# Shaping a minibinder for an EF-hand protein

The target is a metazoan EF-hand domain-containing protein, possibly a single domain of it.

Target sequence: MAADQESSTAELQRRIKECFDIFDHECNKTIDVREVGTIVRSLNCCPSEGELGDILTEVEEEEPTGYIRFEKFEPVMLRILIERKYRPASEEAILKAFEILDTEKKEYLTVDEVQSFMTEEGEPFTQEEMDEMLSAAVDPDKGSVYYKDYAALMVVDDDTL

The starting design is a 73-residue minibinder with two helices.

Starting sequence: MRFERFLRRWRSFRARREELRRRAAAGDSRLAAILIIFDVFMNDWLSREIRALIELAESEDGEEFRRALRAAR

Structure prediction before any mutation:
Amino acid sequence: MAADQESSTAELQRRIKECFDIFDHECNKTIDVREVGTIVRSLNCCPSEGELGDILTEVEEEEPTGYIRFEKFEPVMLRILIERKYRPASEEAILKAFEILDTEKKEYLTVDEVQSFMTEEGEPFTQEEMDEMLSAAVDPDKGSVYYKDYAALMVVDDDTL
Amino acid sequence: MRFERFLRRWRSFRARREELRRRAAAGDSRLAAILIIFDVFMNDWLSREIRALIELAESEDGEEFRRALRAAR
């Protein structure tokens, strides 16, 4: 138990540093505060904006500078991952969401349907952007999103702690 | 570059997402489903982009990549 936890913790610390370093443009162990949400999501967390605000409160200096030090960020992020806080939607929730959108009950969505949903309340995506976004979700032979398979794949790729 | 364009879209989405969440919480189950699906696709896209950047940073061109990333600031 303790040896397994220590090995798992070291791997989490490696992942946290790896992602942080991508945004450490000055190579001085700091990042722009605006990147925190991106890093948190890249580590398989899905905080709300309010929850992200709670994270920022923990990692910012007492007097905010616009930058986040790794020394402040790493222990907070490590705790979030170990405690499994702010987890993404469950496979069941993802599947139910797809089923709500699949009003024809055909058990797949076309790329056109997905594109429509993604642009209803947001900025239009170019075709190239849609292709890139959906590259893992689209069945290469049939050209549609078979969402039961995709939802299962997303949970497996997310790894549990 | 491609990653910079993704970040711009991501930041733009954040501003609108809070309004959409309030509407979904008010009982719009279809909008709630759209937000879940949006998050799934955006997180998957982000994950693939970050993985690509990590691989580039570890390549023999890693110093050039880090310099380019600094310049994009």

The site on the target includes a hydrophobic surface around Phe98, Met118, Phe125 and Met133, an acidic stretch from Glu120 to Glu132, and a region around Ile22, Phe23 and Arg41. All structures and binding effects here are computed, not measured.

Each variant is compared with the parent, the best design so far. Replacements are always in the binder.

## Variant 1

Problem: Ala33 lies against target Ala97, Ile100 and Leu101, and Phe38 against target Met118 and Phe125. Asp39 pairs with target Arg41, and Leu69 meets target Ile22. What does p.Ala33Pro/p.Phe38Tyr/p.Asp39Tyr/p.Leu69Thr do?

Solution: It is predicted to be very harmful, and no reliable binding arrangement emerges. Proline may distort the second helix, and tyrosine brings a hydroxyl to a greasy surface, but the causes cannot be separated.

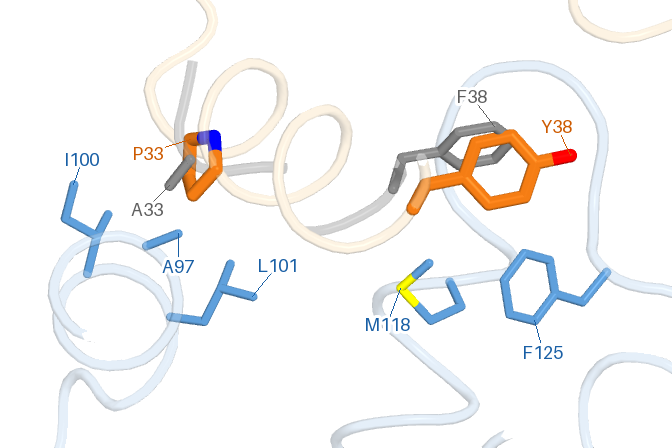
Replacements p.Ala33Pro/p.Phe38Tyr near target Ala97, Ile100, Leu101, Met118 and Phe125, with old side chains gray, new ones orange and target residues blue. The close-ups each come from a single predicted structure, whose polar contacts are dashed; the text counts only contacts that most of the models share.

## Variant 2

Problem: Asp44 hydrogen-bonds to target Tyr150 and touches target Met154. Arg17 is near the like-charged target Arg41, while Leu7 and Phe65 make little or no contact. How does p.Leu7Met/p.Arg17Lys/p.Asp44Asn/p.Phe65Met fare?

Solution: It is predicted to be harmless, and the parent stays. Asn44 loses the hydrogen bond, suggesting that bond is dispensable. Lys17 keeps the same charge, and the methionines add almost no contact.

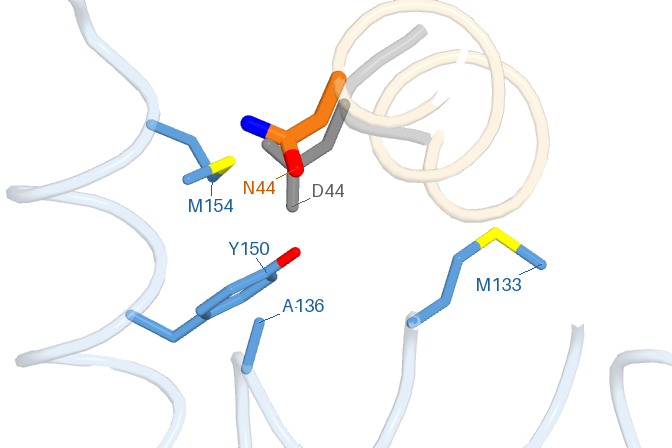
Replacement p.Asp44Asn beside target Tyr150 and Met154.

## Variant 3

Problem: Neither Phe13 in the first helix nor Ser47 in the second steadily touches the target. What follows from p.Phe13Tyr/p.Ser47Arg?

Solution: Predicted binding is stronger, and this becomes the parent. Tyr13 rests against target Phe125, Glu129 and Met133. Arg47 reaches target Ser42 and hydrogen-bonds to target Asn44, which a short serine could hardly span to. Either replacement may supply the gain.

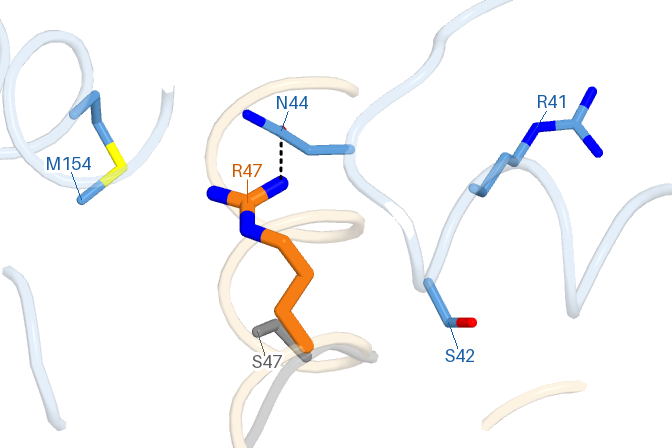
Replacement p.Ser47Arg with target Arg41, Ser42 and Asn44.

## Variant 4

Problem: Arg16 hydrogen-bonds to the backbone of target Glu123 and touches target Phe125. Arg48 hydrogen-bonds to target Ser135. What is the effect of p.Arg16Ile/p.Arg48Phe?

Solution: The pair is predicted to impair binding and is dropped. Ile16 only grazes target Glu121, and Phe48 finds no steady partner. Neither side chain can donate hydrogen bonds, a likely cost along this polar, acidic edge.

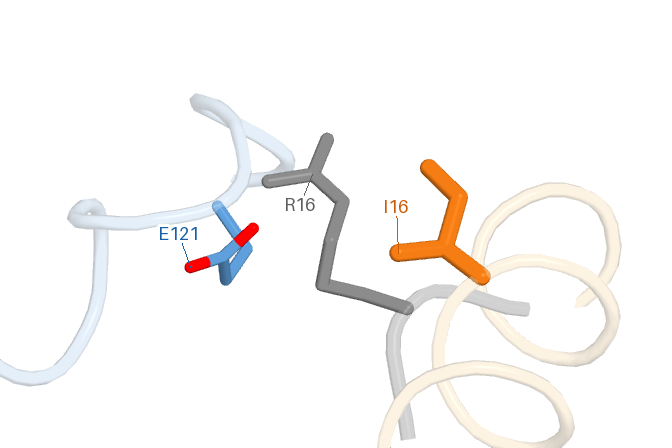
Replacement p.Arg16Ile near target Glu121, with the old binder laid onto the new pose.

## Variant 5

Problem: Phe3 contacts target Ile22, Phe23 and His25, and Phe38 target Met118 and Phe125. Trp45 lies on target Glu132, and Leu46 on target Arg41 and Ser42. How does p.Phe3Met/p.Phe38Val/p.Trp45His/p.Leu46Ser compare?

Solution: The calculation strongly disfavors it, and the binder shifts position. Met3 and His45 lose steady contact, Ser46 retains only target Arg41, and Val38 keeps its partners with a smaller side chain. The combined loss of hydrophobic bulk probably loosens the fit.

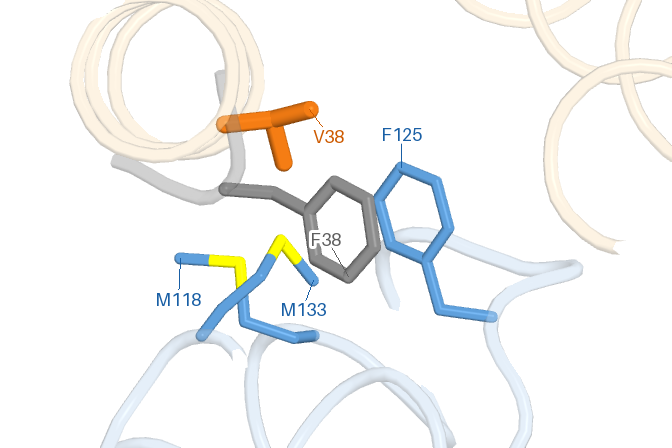
Replacement p.Phe38Val with target Met118, Phe125 and Met133.

## Variant 6

Problem: Tyr13 touches target Phe125, Glu129 and Met133, and Arg70 touches target Cys27. What happens with p.Tyr13Leu/p.Arg70Lys?

Solution: Predicted binding is about the same, so the parent remains. Leu13 still meets target Phe125 and Met133, while Lys70 only brushes the surface. Hydrophobic contact at position 13 apparently does not require a ring.

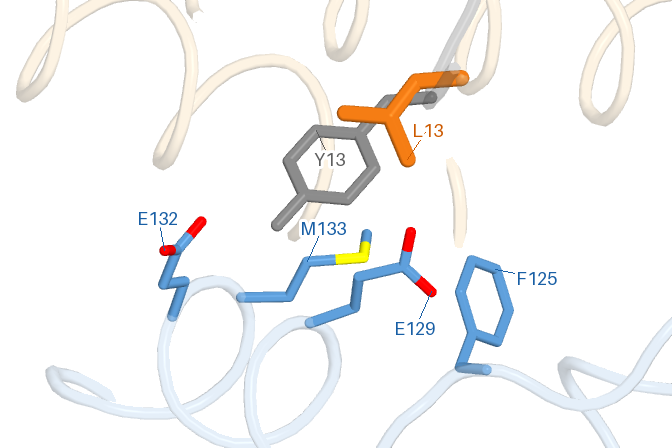
Replacement p.Tyr13Leu among target Phe125, Glu129 and Met133.

## Variant 7

Problem: Phe41 sits among target Phe98, Val114, Met118, Met133, Leu134, Ala137 and Tyr150. Leu46 lies against target Arg41 and Ser42. What does p.Phe41Gly/p.Leu46Ala do?

Solution: Predicted binding is much weaker. Both small residues hardly reach the target, and binder Tyr13 loses its contacts too. Glycine leaves a hydrophobic pocket empty and tends to destabilize helices, making it the likelier cause, though it is not tested alone.

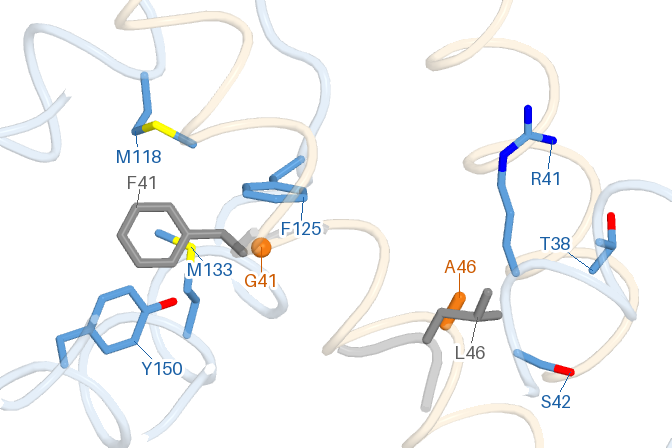
Replacements p.Phe41Gly/p.Leu46Ala with target Arg41, Ser42, Met118, Met133 and Tyr150.

## Variant 8

Problem: Arg14 lies near target Arg41 and pairs with target Glu49. Ile36 touches target Ala97, Val40 meets target Ile94, Tyr150 and Met154, and Asp44 bonds to that tyrosine. How does p.Arg14Met/p.Ile36Leu/p.Val40His/p.Asp44Arg fare?

Solution: The set is predicted to be harmless but is not kept. Leu36 moves toward target Ala89, Ala93 and Ile94, and His40 keeps valine's partners. Met14 sheds both an attraction and a repulsion, which may cancel. Arg44 makes scant contact, so even charge reversal seems tolerated there.

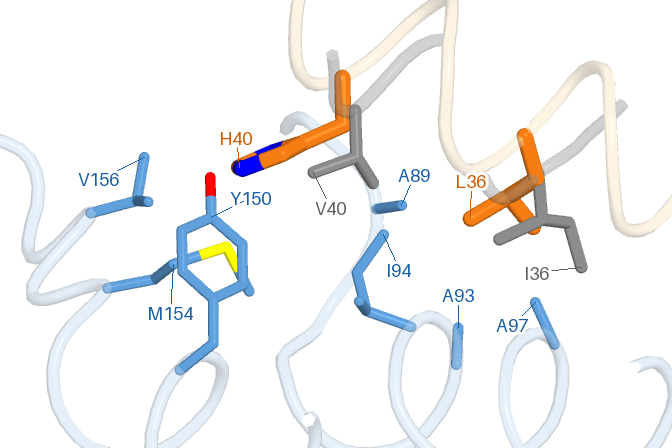
Replacements p.Ile36Leu/p.Val40His with target Ala89, Ala93, Ile94, Tyr150 and Met154.

## Variant 9

Problem: Leu7 has no steady partner, Ser12 grazes target Glu129, and Arg23 grazes target Glu121 and Gly122. Leu69 touches target Ile22 and makes a backbone hydrogen bond to target His25. What comes of p.Leu7Arg/p.Ser12Arg/p.Arg23Ala/p.Leu69Ala?

Solution: It is predicted to improve binding and becomes the parent. Arg12 forms a salt bridge with target Glu129, lies on target Phe125 and hydrogen-bonds to the backbone of target Glu123 and Pro124. Arg7 only brushes target Glu35, and neither alanine makes steady contact. A long, positive side chain suits this acidic loop region, so Arg12 is the plausible, though unisolated, source of the gain.

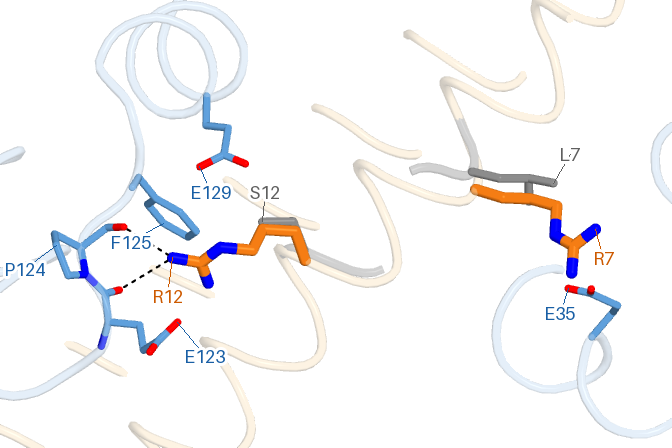
Replacements p.Leu7Arg/p.Ser12Arg with target Glu35, Glu123, Pro124, Phe125 and Glu129.

## Variant 10

Problem: Leu31 now has no steady contact, and Asp39 only grazes target Arg41. What is the effect of p.Leu31His/p.Asp39Glu?

Solution: The calculation shows no real preference, and the parent stands. His31 gains a hydrogen bond to target Glu121, while Glu39 stays marginal. A bond at the rim may gain little because water competes for it.

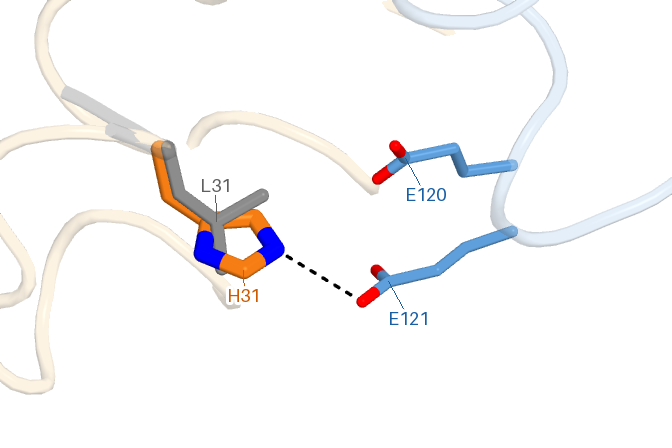
Replacement p.Leu31His near target Glu120 and Glu121.

## Variant 11

Problem: Glu19 lightly touches target Gly122 and Glu123, and Ile36 rests on target Ala97. How does p.Glu19His/p.Ile36Leu compare?

Solution: It is predicted to be harmless and is not adopted. His19 meets target Glu121, and Leu36 adds target Ala89, Ala93 and Ile94. The broader contact brings no predicted gain, for reasons the contacts do not reveal.

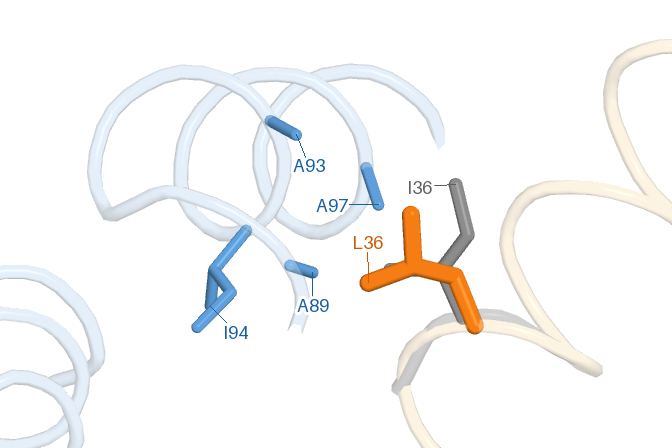
Replacement p.Ile36Leu with target Ala89, Ala93, Ile94 and Ala97.

## Variant 12

Problem: Glu19 grazes target Gly122 and Glu123. Ala33 faces target Ala97, Ile100 and Leu101, and Ile34 target Leu101 and Phe117. Trp45 lies against and hydrogen-bonds to target Glu132. What does p.Glu19Tyr/p.Ala33Leu/p.Ile34Val/p.Trp45Val do?

Solution: It is predicted to impair binding greatly. Tyr19 bonds to the backbone of target Glu121, and Leu33 and Val34 keep their old partners. Val45 still touches the target but loses the hydrogen bond. Crowding at position 33 or removal of the broad indole ring could be responsible, but the contacts do not settle it.

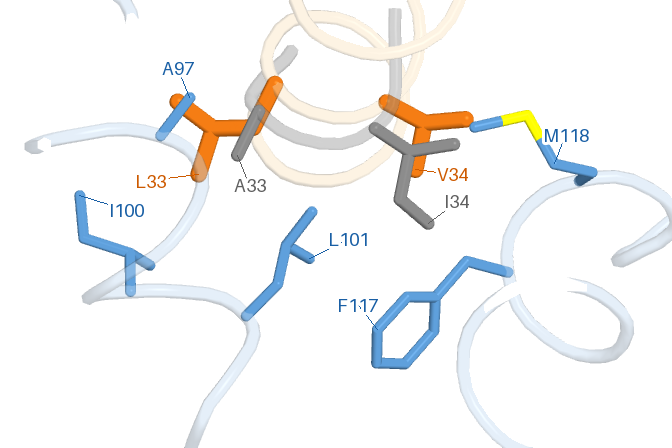
Replacements p.Ala33Leu/p.Ile34Val with target Ala97, Ile100, Leu101, Phe117 and Met118.

## Variant 13

Problem: Phe3 and Leu53 both touch target Ile22, with Phe3 also reaching target Phe23 and His25. Ile34 meets target Leu101 and Phe117, and Asp44 bonds to target Tyr150. What follows from p.Phe3Gln/p.Ile34Tyr/p.Asp44Val/p.Leu53Asp?

Solution: The calculation disfavors it. Gln3 nearly disengages, Tyr34 loses target Leu101, and Asp53 places a charge against target Ile22. Val44 loses its hydrogen bond, but earlier variants tolerate that, so poorer hydrophobic contact is the likelier explanation.

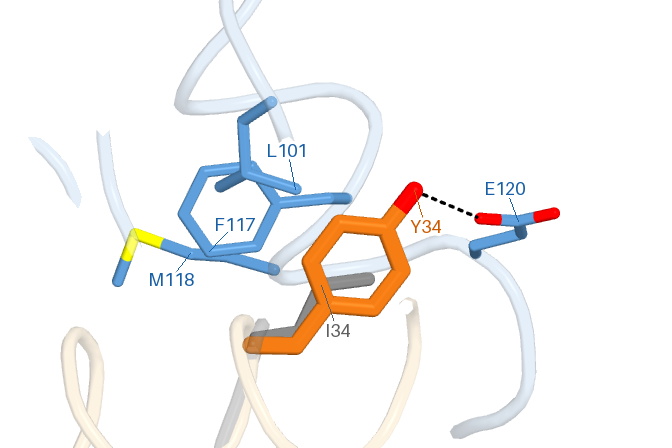
Replacement p.Ile34Tyr near target Leu101, Phe117 and Met118.

## Variant 14

Problem: Glu19 sits loosely by target Gly122 and Glu123, and Val40 contacts target Ile94, Tyr150 and Met154. How does p.Glu19His/p.Val40His fare?

Solution: Predicted binding is essentially unchanged, and the parent stays. His19 hydrogen-bonds to target Glu121. His40 keeps valine's contacts and bonds to target Tyr150, while binder Asp44 loses its bond to that residue, perhaps an even trade.

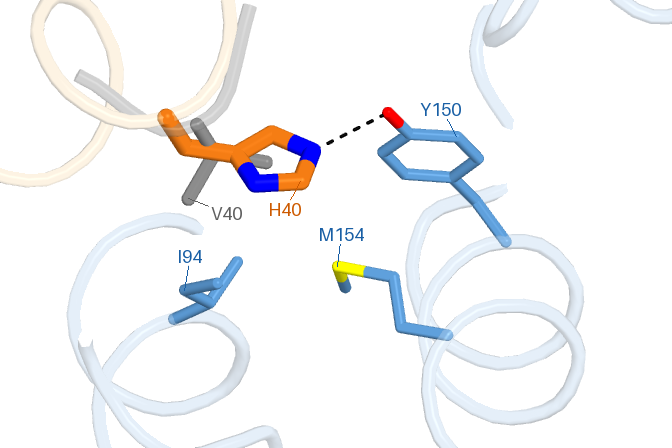
Replacement p.Val40His with target Ile94, Tyr150 and Met154.

## Variant 15

Problem: Phe38 contacts target Met118, Phe125 and Met133, and Glu49 is near the like-charged target Glu132. Arg51 pairs with target Glu18, and Ile54 touches target Glu18 and Ile22. What happens with p.Phe38Val/p.Glu49Asp/p.Arg51Gln/p.Ile54Gly?

Solution: It is predicted to be very harmful. Val38 retains only target Met118, Asp49 and Gln51 make no steady contact, and Gly54 scarcely reaches target Ile22. Lost packing, a lost salt bridge and a helix weakened by glycine probably outweigh any relief from repulsion.

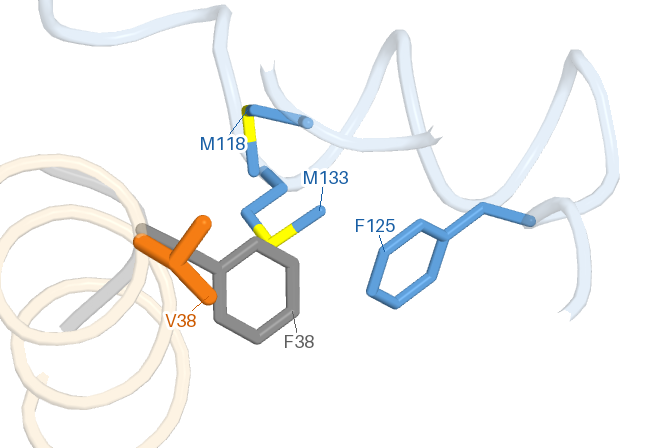
Replacement p.Phe38Val beside target Met118, Phe125 and Met133.

## Variant 16

Problem: Ser29, early in the second helix, brushes target Ile100, and Val40 meets target Ile94, Tyr150 and Met154. What is the effect of p.Ser29Pro/p.Val40His?

Solution: The pair is predicted to be harmless, leaving the parent in place. Pro29 keeps the light contact, and His40 again takes over the bond to target Tyr150. Proline is probably tolerated because a helix's first turn does not need its backbone hydrogen-bond donor.

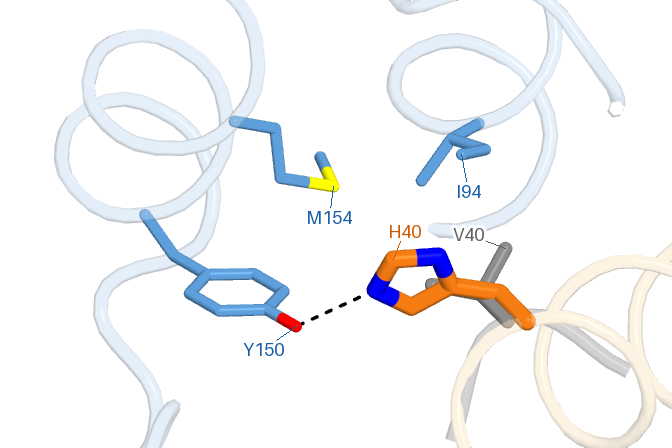
Replacement p.Val40His among target Ile94, Tyr150 and Met154.

## Variant 17

Problem: Phe38 lies against target Met118, Phe125 and Met133, and Trp45 covers and bonds to target Glu132. What does p.Phe38Tyr/p.Trp45Asn do?

Solution: Predicted binding is far weaker. Tyr38 loses target Met133, while Asn45 touches that residue and bonds to the backbone of target Glu132. A hydroxyl in a greasy site and the loss of tryptophan's bulk are both plausible costs.

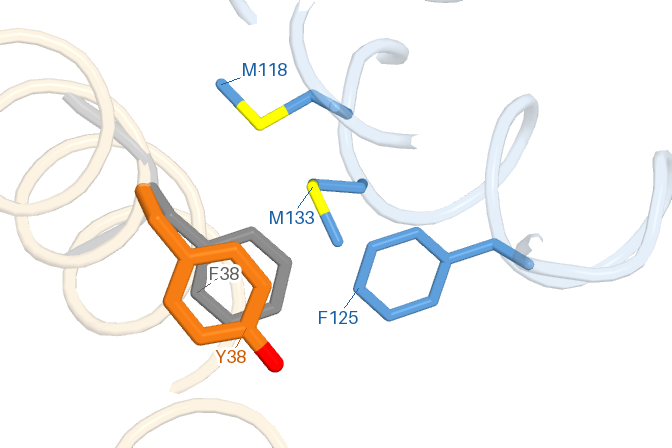
Replacement p.Phe38Tyr with target Met118, Phe125 and Met133.

## The best design

Variant 9 is the best overall, carrying p.Leu7Arg/p.Ser12Arg/p.Phe13Tyr/p.Arg23Ala/p.Ser47Arg/p.Leu69Ala. Its predicted binding is far stronger than the starting design's, and its interface is modelled with confidence.

Final sequence: MRFERFRRRWRRYRARREELRRAAAAGDSRLAAILIIFDVFMNDWLRREIRALIELAESEDGEEFRRAARAAR

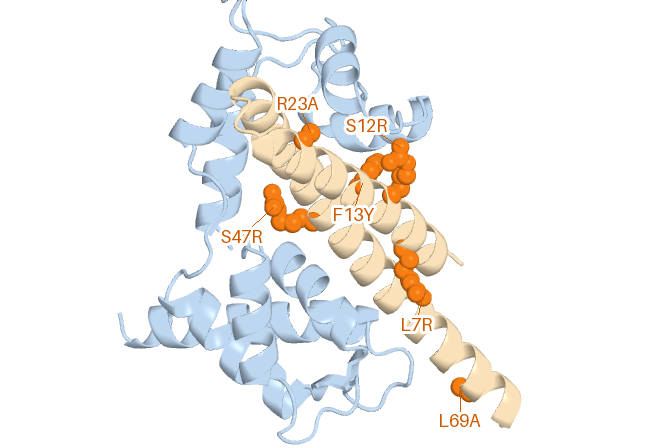
The whole final complex, with the target pale blue, the binder pale orange and side chains that differ from the start as orange spheres.

## What this target wants

The predictions favor large hydrophobic side chains on the binder's second helix: Phe41 in the pocket lined by target Phe98, Met118 and Tyr150, with Phe38, Trp45 and Leu46 around it. Every variant altering one of these is strongly disfavored, though always alongside other replacements. The calculation also favors keeping Ala33 small, Ile34 aliphatic, and Phe3, Leu53 and Ile54 hydrophobic against target Ile22.

Around that core, the favored designs have long hydrogen-bond donors: Arg12 and Arg16 at the target's acidic loop, Arg47 at target Asn44 and Arg48 at target Ser135. Position 13 accepts tyrosine or leucine against target Phe125 and Met133. Binder positions 19, 31, 36, 40 and 44 tolerate some change without predicted gain.

The predictions argue against shrinking the core or making it polar, swapping Arg16 and Arg48 for hydrophobic residues, and putting glycine or proline in the second helix beyond its first turn.